# Swapping residues in a minibinder for a YubB ferredoxin-like protein

The target is a YubB ferredoxin-like domain-containing protein from Megasphaera.

Target sequence: MANHVQNVLLVERQATQAVRKYVQRPENLFDFTTILPLSNASLEEKIRCWGTKENAMGAVFHKEDGSFSFQTLNAPPLPVIEQLSKKFPNCTFTLRWADEGGGICGEAAYRNGYEQYSLYPADGTRWQEELYELCWGQPMYIEGVNQPCKN

Starting binder: MVFAVIYFRPDNEEFARRIFERLREEARKEFGGEESDIEIAIKLISADIENGWLKLRVYPRKKQ

Modelled complex:
Amino acid sequence: MANHVQNVLLVERQATQAVRKYVQRPENLFDFTTILPLSNASLEEKIRCWGTKENAMGAVFHKEDGSFSFQTLNAPPLPVIEQLSKKFPNCTFTLRWADEGGGICGEAAYRNGYEQYSLYPADGTRWQEELYELCWGQPMYIEGVNQPCKN
Amino acid sequence: MVFAVIYFRPDNEEFARRIFERLREEARKEFGGEESDIEIAIKLISADIENGWLKLRVYPRKKQ
């Protein structure tokens, strides 16, 4: 069963226009094939090479902060971001992600082909909730609908 | 009791400092918003020698 992961990629401002030009295609503003081309790839190969089974969906560029948002299936595309950082080696790329339920969430930073760190907040933390809200633009819990029980 | 799991490269002092400061800030939001005597305990879980990574488990505790 496919699960959508919302990704928010922050690009350093000095590089945003160059990165936009590099990753965009007419049908996709953040196309993985510009970064890590895969010809005739099986599903297993896409998962291994991209970290996720399909190309980015619903990609949007946010001029106000120079970030990209896009969805992936089941997992964030960490290998794609790693490779992108090789193309722009003087820039740090920071990816934040959260799935629909918030249980798959985290943050990772890449520079010059190397992951600098990754952080995985524990379930039930305020950190998890804030990450979800950053990614989805809405609260993780809706008052009176799915609020977690306290005590 | 786990607050977060972290993977990081120990040879990057700039990001190591940033991670540590980030952890303090997030832990204060979660556990010490009205108290500032919470400290962050870090436990090494494993090391990936081939890739040079440390996996850390992070949890809060009161200062003694």
């Amino acid at each position: 069963m496919a699960n959508h992961v919302q990704n928010v990629l922050l690009v350093e401002r000095q590089a945003t226009q160059a990165v936009r030009k590099y990753v965009q295609r007419p049908e996709n503003l953040f196309d993985f094939t510009t970064i890590l081309p895969l010809s005739n790839a099986s599903l297993e190969e896409k998962i291994r090479c991209w970290g996720t089974k399909e190309n980015a969906m619903g990609a949007v560029f946010h001029k106000e902060d120079g970030s990209f948002s896009f969805q992936t299936l089941n997992a964030p595309p960490l290998p794609v971001i790693e490779q992108l950082s090789k193309k722009f080696p003087n820039c740090t790329f920071t990816l934040r992600w959260a799935d629909e339920g918030g249980g798959i969430c985290g943050e990772a930073a890449y520079r010059n082909g190397y992951e600098q760190y990754s952080l995985y907040p524990a379930d039930g933390t305020r950190w998890q909730e804030e990450l979800y809200e950053l990614c989805w633009g809405q609260p993780m819990y809706i008052e009176g609908v799915n609020q977690p029980c306290k005590n | 009791m786990v607050f977060a799991v972290i993977y990081f490269r120990p040879d990057n002092e700039e990001f190591a400092r940033r991670i540590f400061e980030r952890l303090r800030e997030e832990a204060r939001k979660e556990f010490g918003g009205e108290e500032s005597d919470i400290e962050i305990a870090i436990k090494l879980i494993s090391a990936d020698i081939e890739n040079g990574w440390l996996k850390l488990r992070v949890y809060p505790r009161k200062k003694q």

Every structure and binding outcome here is computed rather than measured.

## 1. V2->I and I6->N

Can I order the binder with V2->I and I6->N without worrying about losing binding?

Prediction: No, binding likely drops.

The candidate enlarges a loop residue and makes a first-strand residue polar. Neither it nor the parent, the best design so far, docks convincingly, so contacts cannot explain the drop. The starting binder remains the parent.

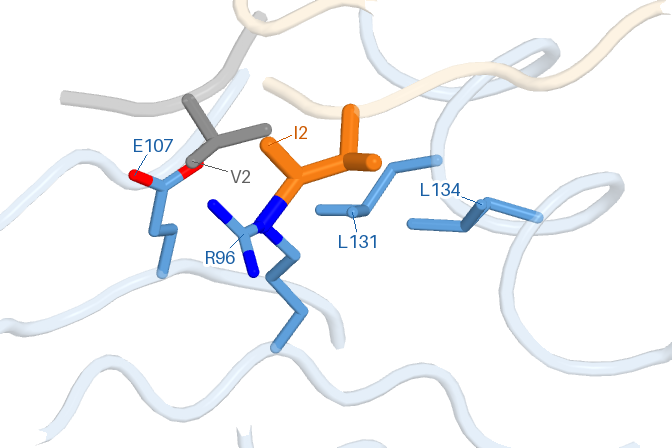
V2->I near target R96, E107, L131 and L134, with the old binder overlaid on the new pose (old side chain gray, new orange, target residues blue). The close-ups each come from a single predicted structure, whose polar contacts are dashed; the description keeps to bonds found in a majority of the models.

## 2. E26->S

What's the effect of E26->S on binding?

Prediction: Negative.

A long acidic side chain on the binder's first helix becomes short and neutral. With no reliable pose for either version, the cause is unclear. The swap is dropped.

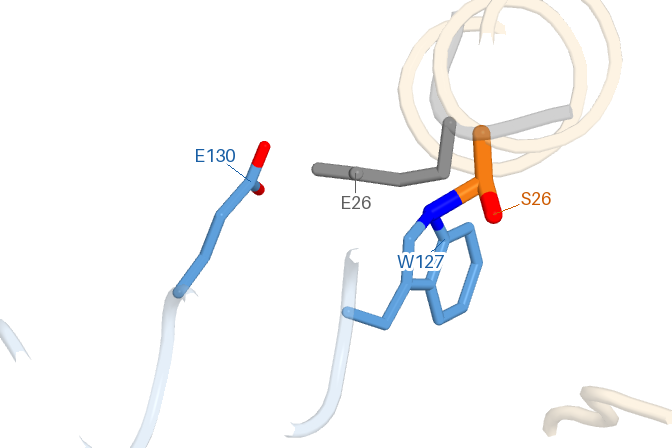
E26->S with target W127 and E130.

## 3. R18->K and L23->R

How do R18->K and L23->R change affinity for the target?

Prediction: They probably lower it.

Both sit on the first helix, where one keeps a positive charge and the other replaces a hydrophobic residue with a charged one. Docking remains uncertain, and their effects cannot be separated. Neither is kept.

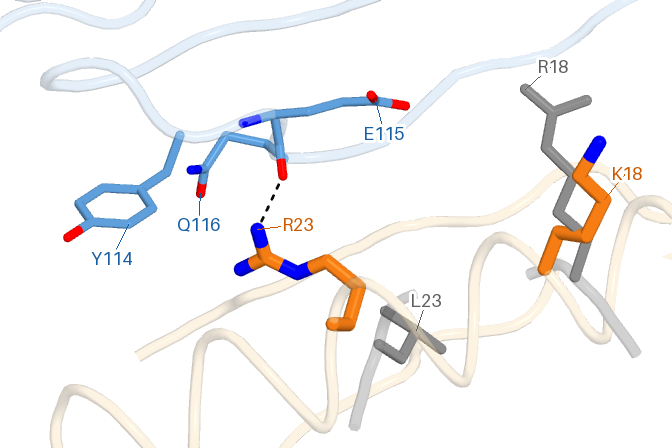
L23->R and R18->K with target Y114, E115 and Q116, the old binder overlaid on the new pose.

## 4. E30->S and W53->K

How would E30->S and W53->K change the interaction?

Prediction: They likely wouldn't change it.

The first helix loses an acid, and the third strand trades an aromatic ring for a positive charge. The binder still has no trustworthy placement, and the parent stays.

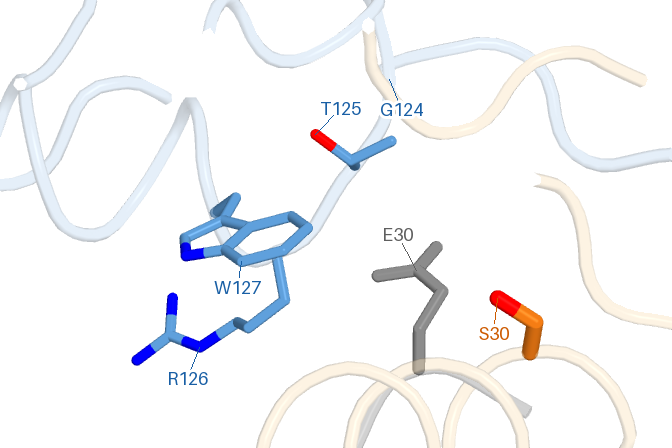
E30->S with target G124, T125, R126 and W127.

## 5. R22->H

Does R22->H improve or worsen binding?

Prediction: It worsens it.

Histidine is shorter than this helix arginine and mostly uncharged, but there are no dependable contacts to show which difference matters. R22 stays.

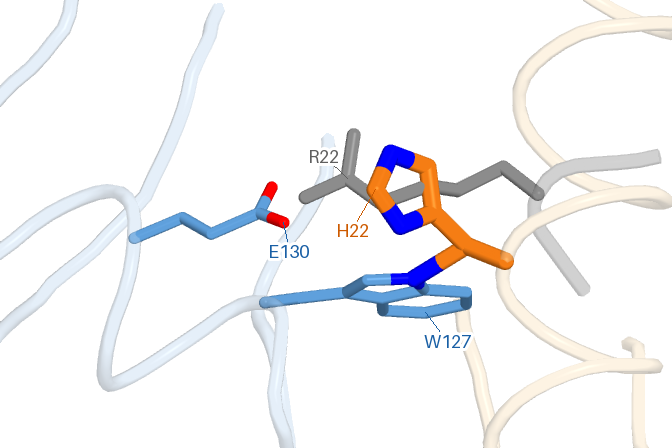
R22->H with target W127 and E130, the old binder overlaid on the new pose.

## 6. I6->S

Can I order I6->S without risking binding?

Prediction: No, binding is expected to fall.

Again, neither pose is reliable. Both candidates with a polar residue at binder position 6 fare worse, suggesting that this strand site prefers a hydrophobic one. I6 stays.

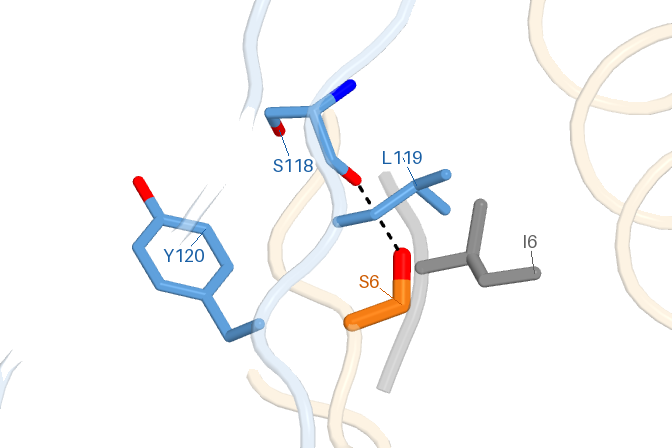
I6->S with target S118, L119 and Y120.

## 7. L23->N

What's the effect of L23->N on binding?

Prediction: Negative.

Asparagine, like the earlier arginine, puts a polar group in place of this helix leucine. Lost hydrophobic packing could account for both results, though no settled pose confirms it. L23 stays.

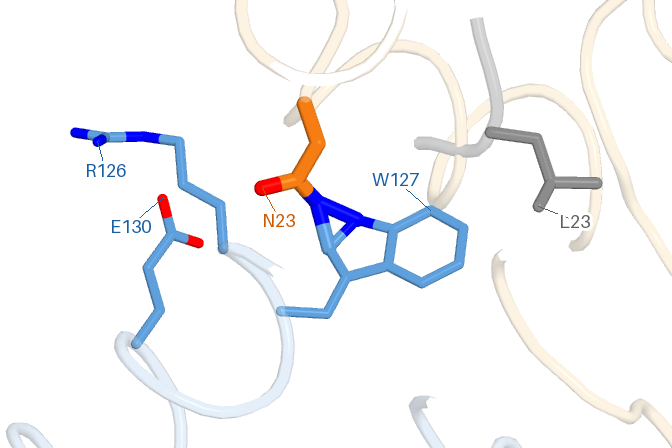
L23->N with target R126, W127 and E130, the old binder overlaid on the new pose.

## 8. I19->K

How does I19->K change affinity?

Prediction: It probably lowers it.

A charge replaces a hydrophobic side chain on the first helix. Docking is unresolved before and after, so the harm could lie in the fold or at the interface. The swap is discarded.

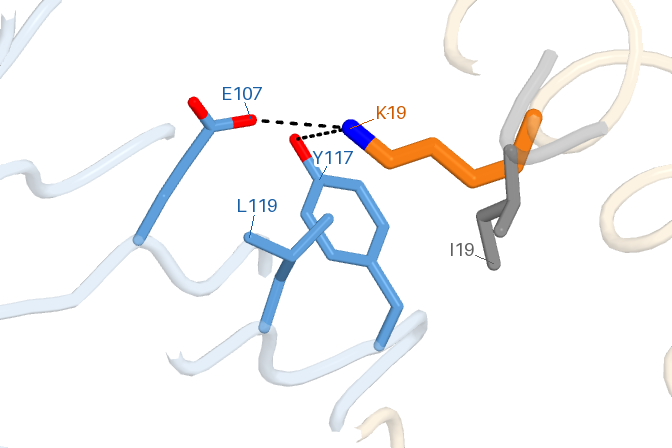
I19->K with target E107, Y117 and L119.

## 9. W53->M

How would W53->M change the interaction?

Prediction: It would strengthen it.

The binder now takes a credible pose, with M53 on its third strand grazing the target's E115, Q116 and Y117. A flexible, uncharged side chain may fit this spot better than bulky tryptophan, although such light contact explains little. This candidate becomes the parent.

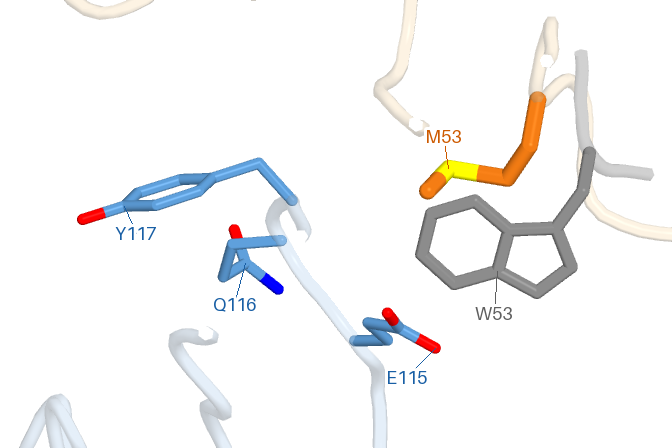
W53->M with target E115, Q116 and Y117.

## 10. R18->K and K29->R

Do R18->K and K29->R improve or worsen binding?

Prediction: Neither; the pair looks neutral.

The binder's R18 forms a salt bridge with target E107 and a hydrogen bond to target Y117, but lies near the target's similarly charged R96. K18 makes no lasting contact.

Binder K29 sits close to the target's positive R126, whereas R29 packs against it, and binder M53 gains packing on target E115. Gains and losses may cancel. The parent is unchanged.

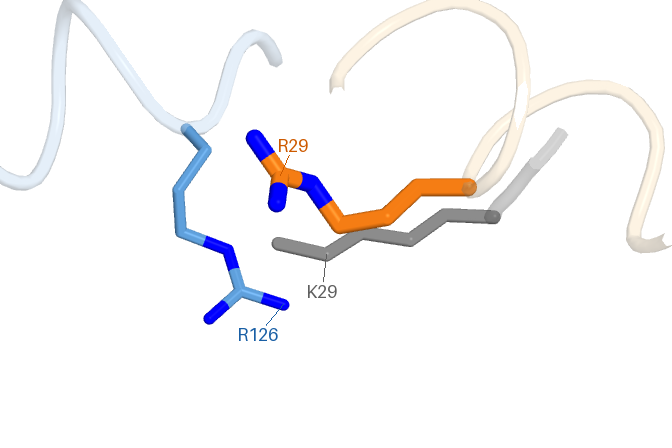
K29->R with target R126.

## 11. F3->L

Can I order F3->L without worrying about losing binding?

Prediction: Yes, binding should improve by a large margin.

On the first strand, F3 makes a backbone hydrogen bond with target A122 and packs against target T125 and W127. Leucine keeps the bond and the W127 contact but releases T125.

Elsewhere, binder V2 now rests on target A122, binder F15 meets target Q116, and binder R9 hydrogen-bonds to the backbone of target E115. Binder F8 leaves target Y117, and binder R22 loses a salt bridge with target E130. The smaller side chain may let the whole strand seat better. L3 joins M53 in the parent.

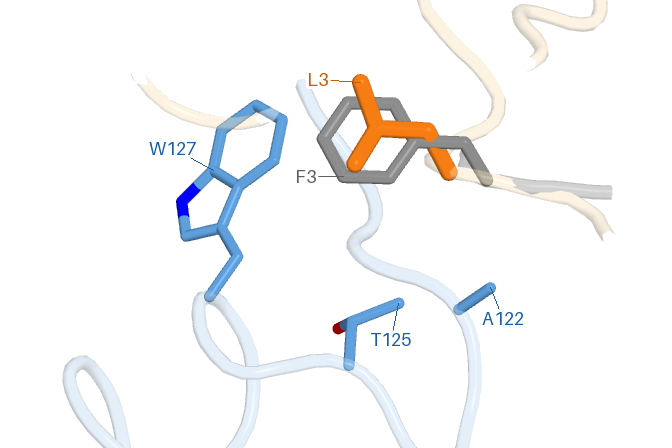
F3->L with target A122, T125 and W127.

## 12. R9->P and I19->Q

What do R9->P and I19->Q do to binding?

Prediction: Negative, and strongly so.

In the parent, loop residue R9 bonds to the backbone of target E115, and I19 packs on target Y117. The candidate no longer docks with any certainty. Proline cannot donate a hydrogen bond and glutamine is polar, so either could contribute. Both are dropped.

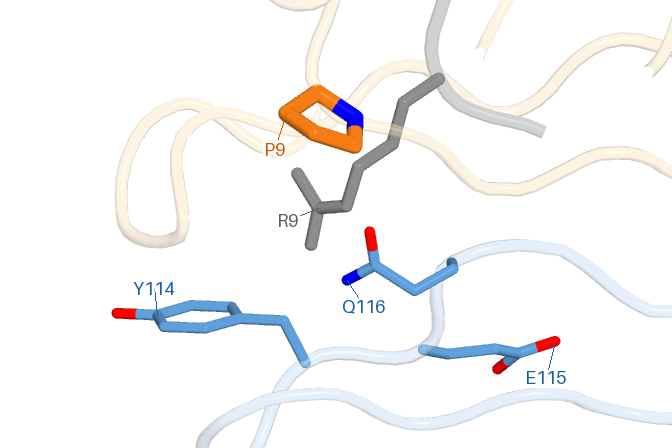
R9->P with target Y114, E115 and Q116.

## 13. E30->Q

How does E30->Q change affinity?

Prediction: It probably leaves it unchanged.

Both helix residues lie against target T125 and hydrogen-bond to the backbone of target R126. The negative charge appears dispensable here. The parent keeps E30.

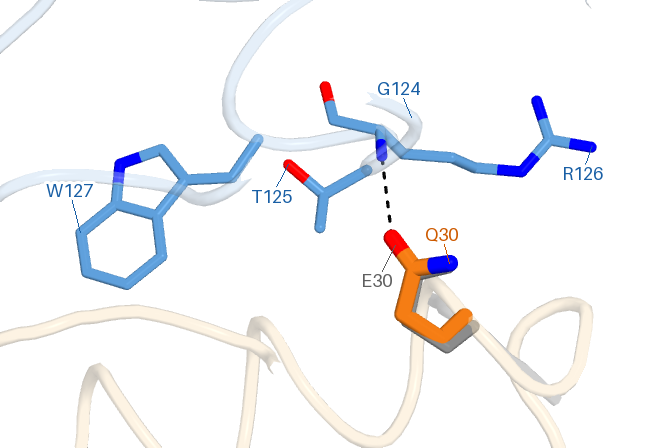
E30->Q with target G124, T125, R126 and W127.

## 14. Y7->N and F15->I

How would Y7->N and F15->I change the interaction?

Prediction: They would strengthen it.

On the first strand, N7 preserves Y7's backbone pairing with target S118 and adds another hydrogen bond to that serine, a natural partner for a small amide. On the helix, F15's packing against target Q116 gives way to I15 just brushing target Q116 and Y117.

The new bond is a plausible benefit, but neither swap is tested alone. Both enter the parent.

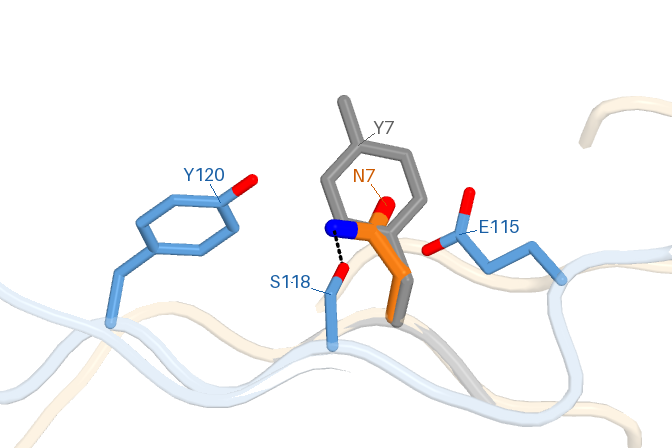
Y7->N with target E115, S118 and Y120.

## 15. E26->Q

Does E26->Q improve or worsen binding?

Prediction: Neither; it looks neutral.

Binder E26 packs on target W127 but sits near another acid, target E130. Glutamine keeps the packing and hydrogen-bonds to E130, with no overall gain. Given the earlier setback with serine, length may matter more than charge. E26 stays.

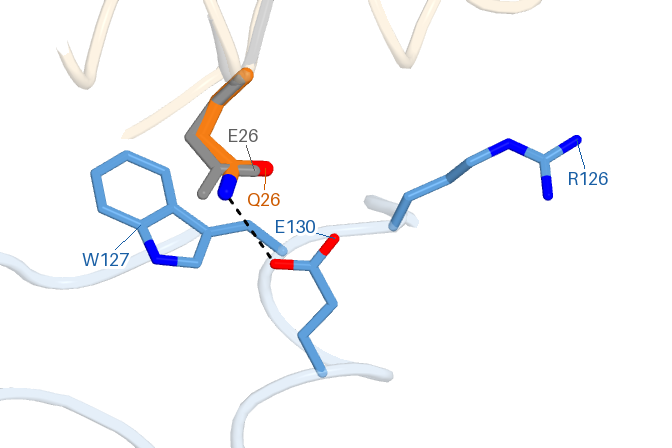
E26->Q with target R126, W127 and E130.

## 16. I19->Q

Can I order I19->Q by itself without risking binding?

Prediction: No, binding likely drops.

Glutamine still packs on target Y117, but binder L3 loses contact with target W127, and binder K29 stops packing on target R126 and E130. Since lysine also hurts here, a hydrophobic residue may help hold the helix in position. I19 stays.

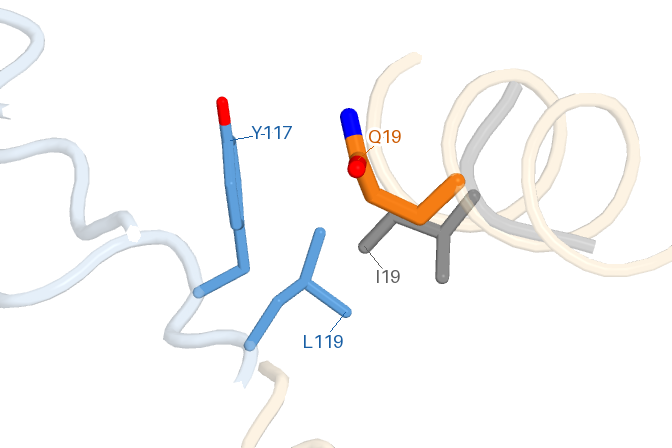
I19->Q with target Y117 and L119.

## 17. N51->R

What's the effect of N51->R on binding?

Prediction: Neutral.

Neither residue at this loop position stays in touch with the target, which probably explains why the added charge matters little. The parent is retained.

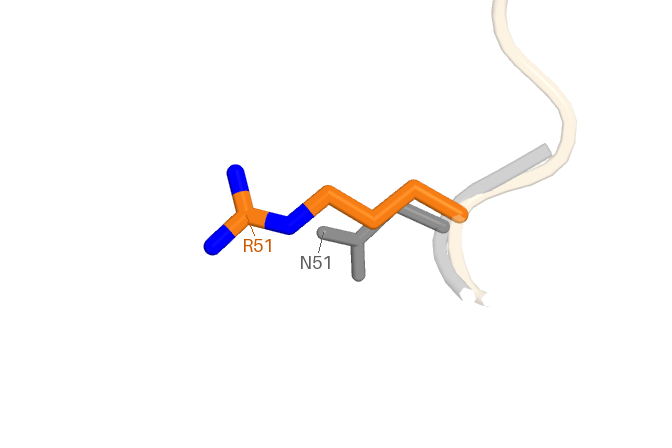
N51->R, with no target residue near enough to draw.

## What this target wants from a binder

The best design carries F3->L, Y7->N, F15->I and W53->M. Its modelled interface is confident, and it is predicted to bind far better than the start.

Final binder: MVLAVINFRPDNEEIARRIFERLREEARKEFGGEESDIEIAIKLISADIENGMLKLRVYPRKKQ

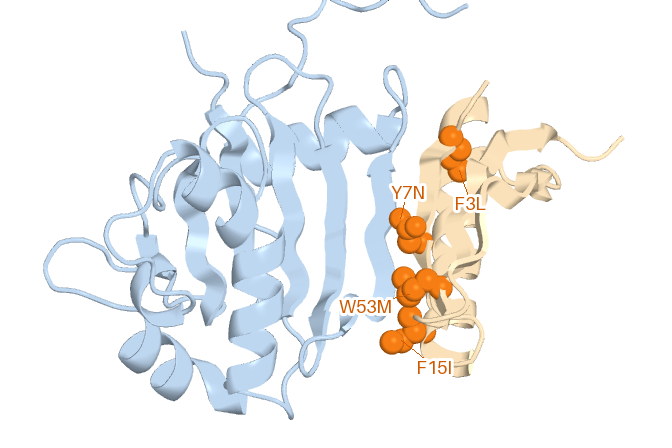
The final complex, with the target pale blue, the binder pale orange and side chains changed from the start as orange spheres.

The predictions favor a binder strand running along the target's own, with backbone bonds from binder L3, V5 and N7 to target A122, Y120 and S118. Leucine suits position 3 much better than phenylalanine, and asparagine at 7 adds a bond, though its gain is shared with I15. Binder R9 extends this edge to the backbone of target E115, where binder M53 also packs.

They also favor hydrophobic cover. Binder L3, A4 and L23 meet target W127, helped by the long side chains of R22 and E26. Binder I6 covers target L119, and binder I19 covers target Y117.

Polar contacts complete the modelled interface. Binder R22 forms a salt bridge with target E107, as binder K29 does with target E130, while positions 26 and 30 accept glutamate or glutamine.

The predictions argue against polar replacements at binder positions 6, 19 and 23, histidine at 22 and serine at 26, though much of that evidence comes from designs without a reliable pose. Proline at 9 is also suspect, but it appears only alongside I19->Q.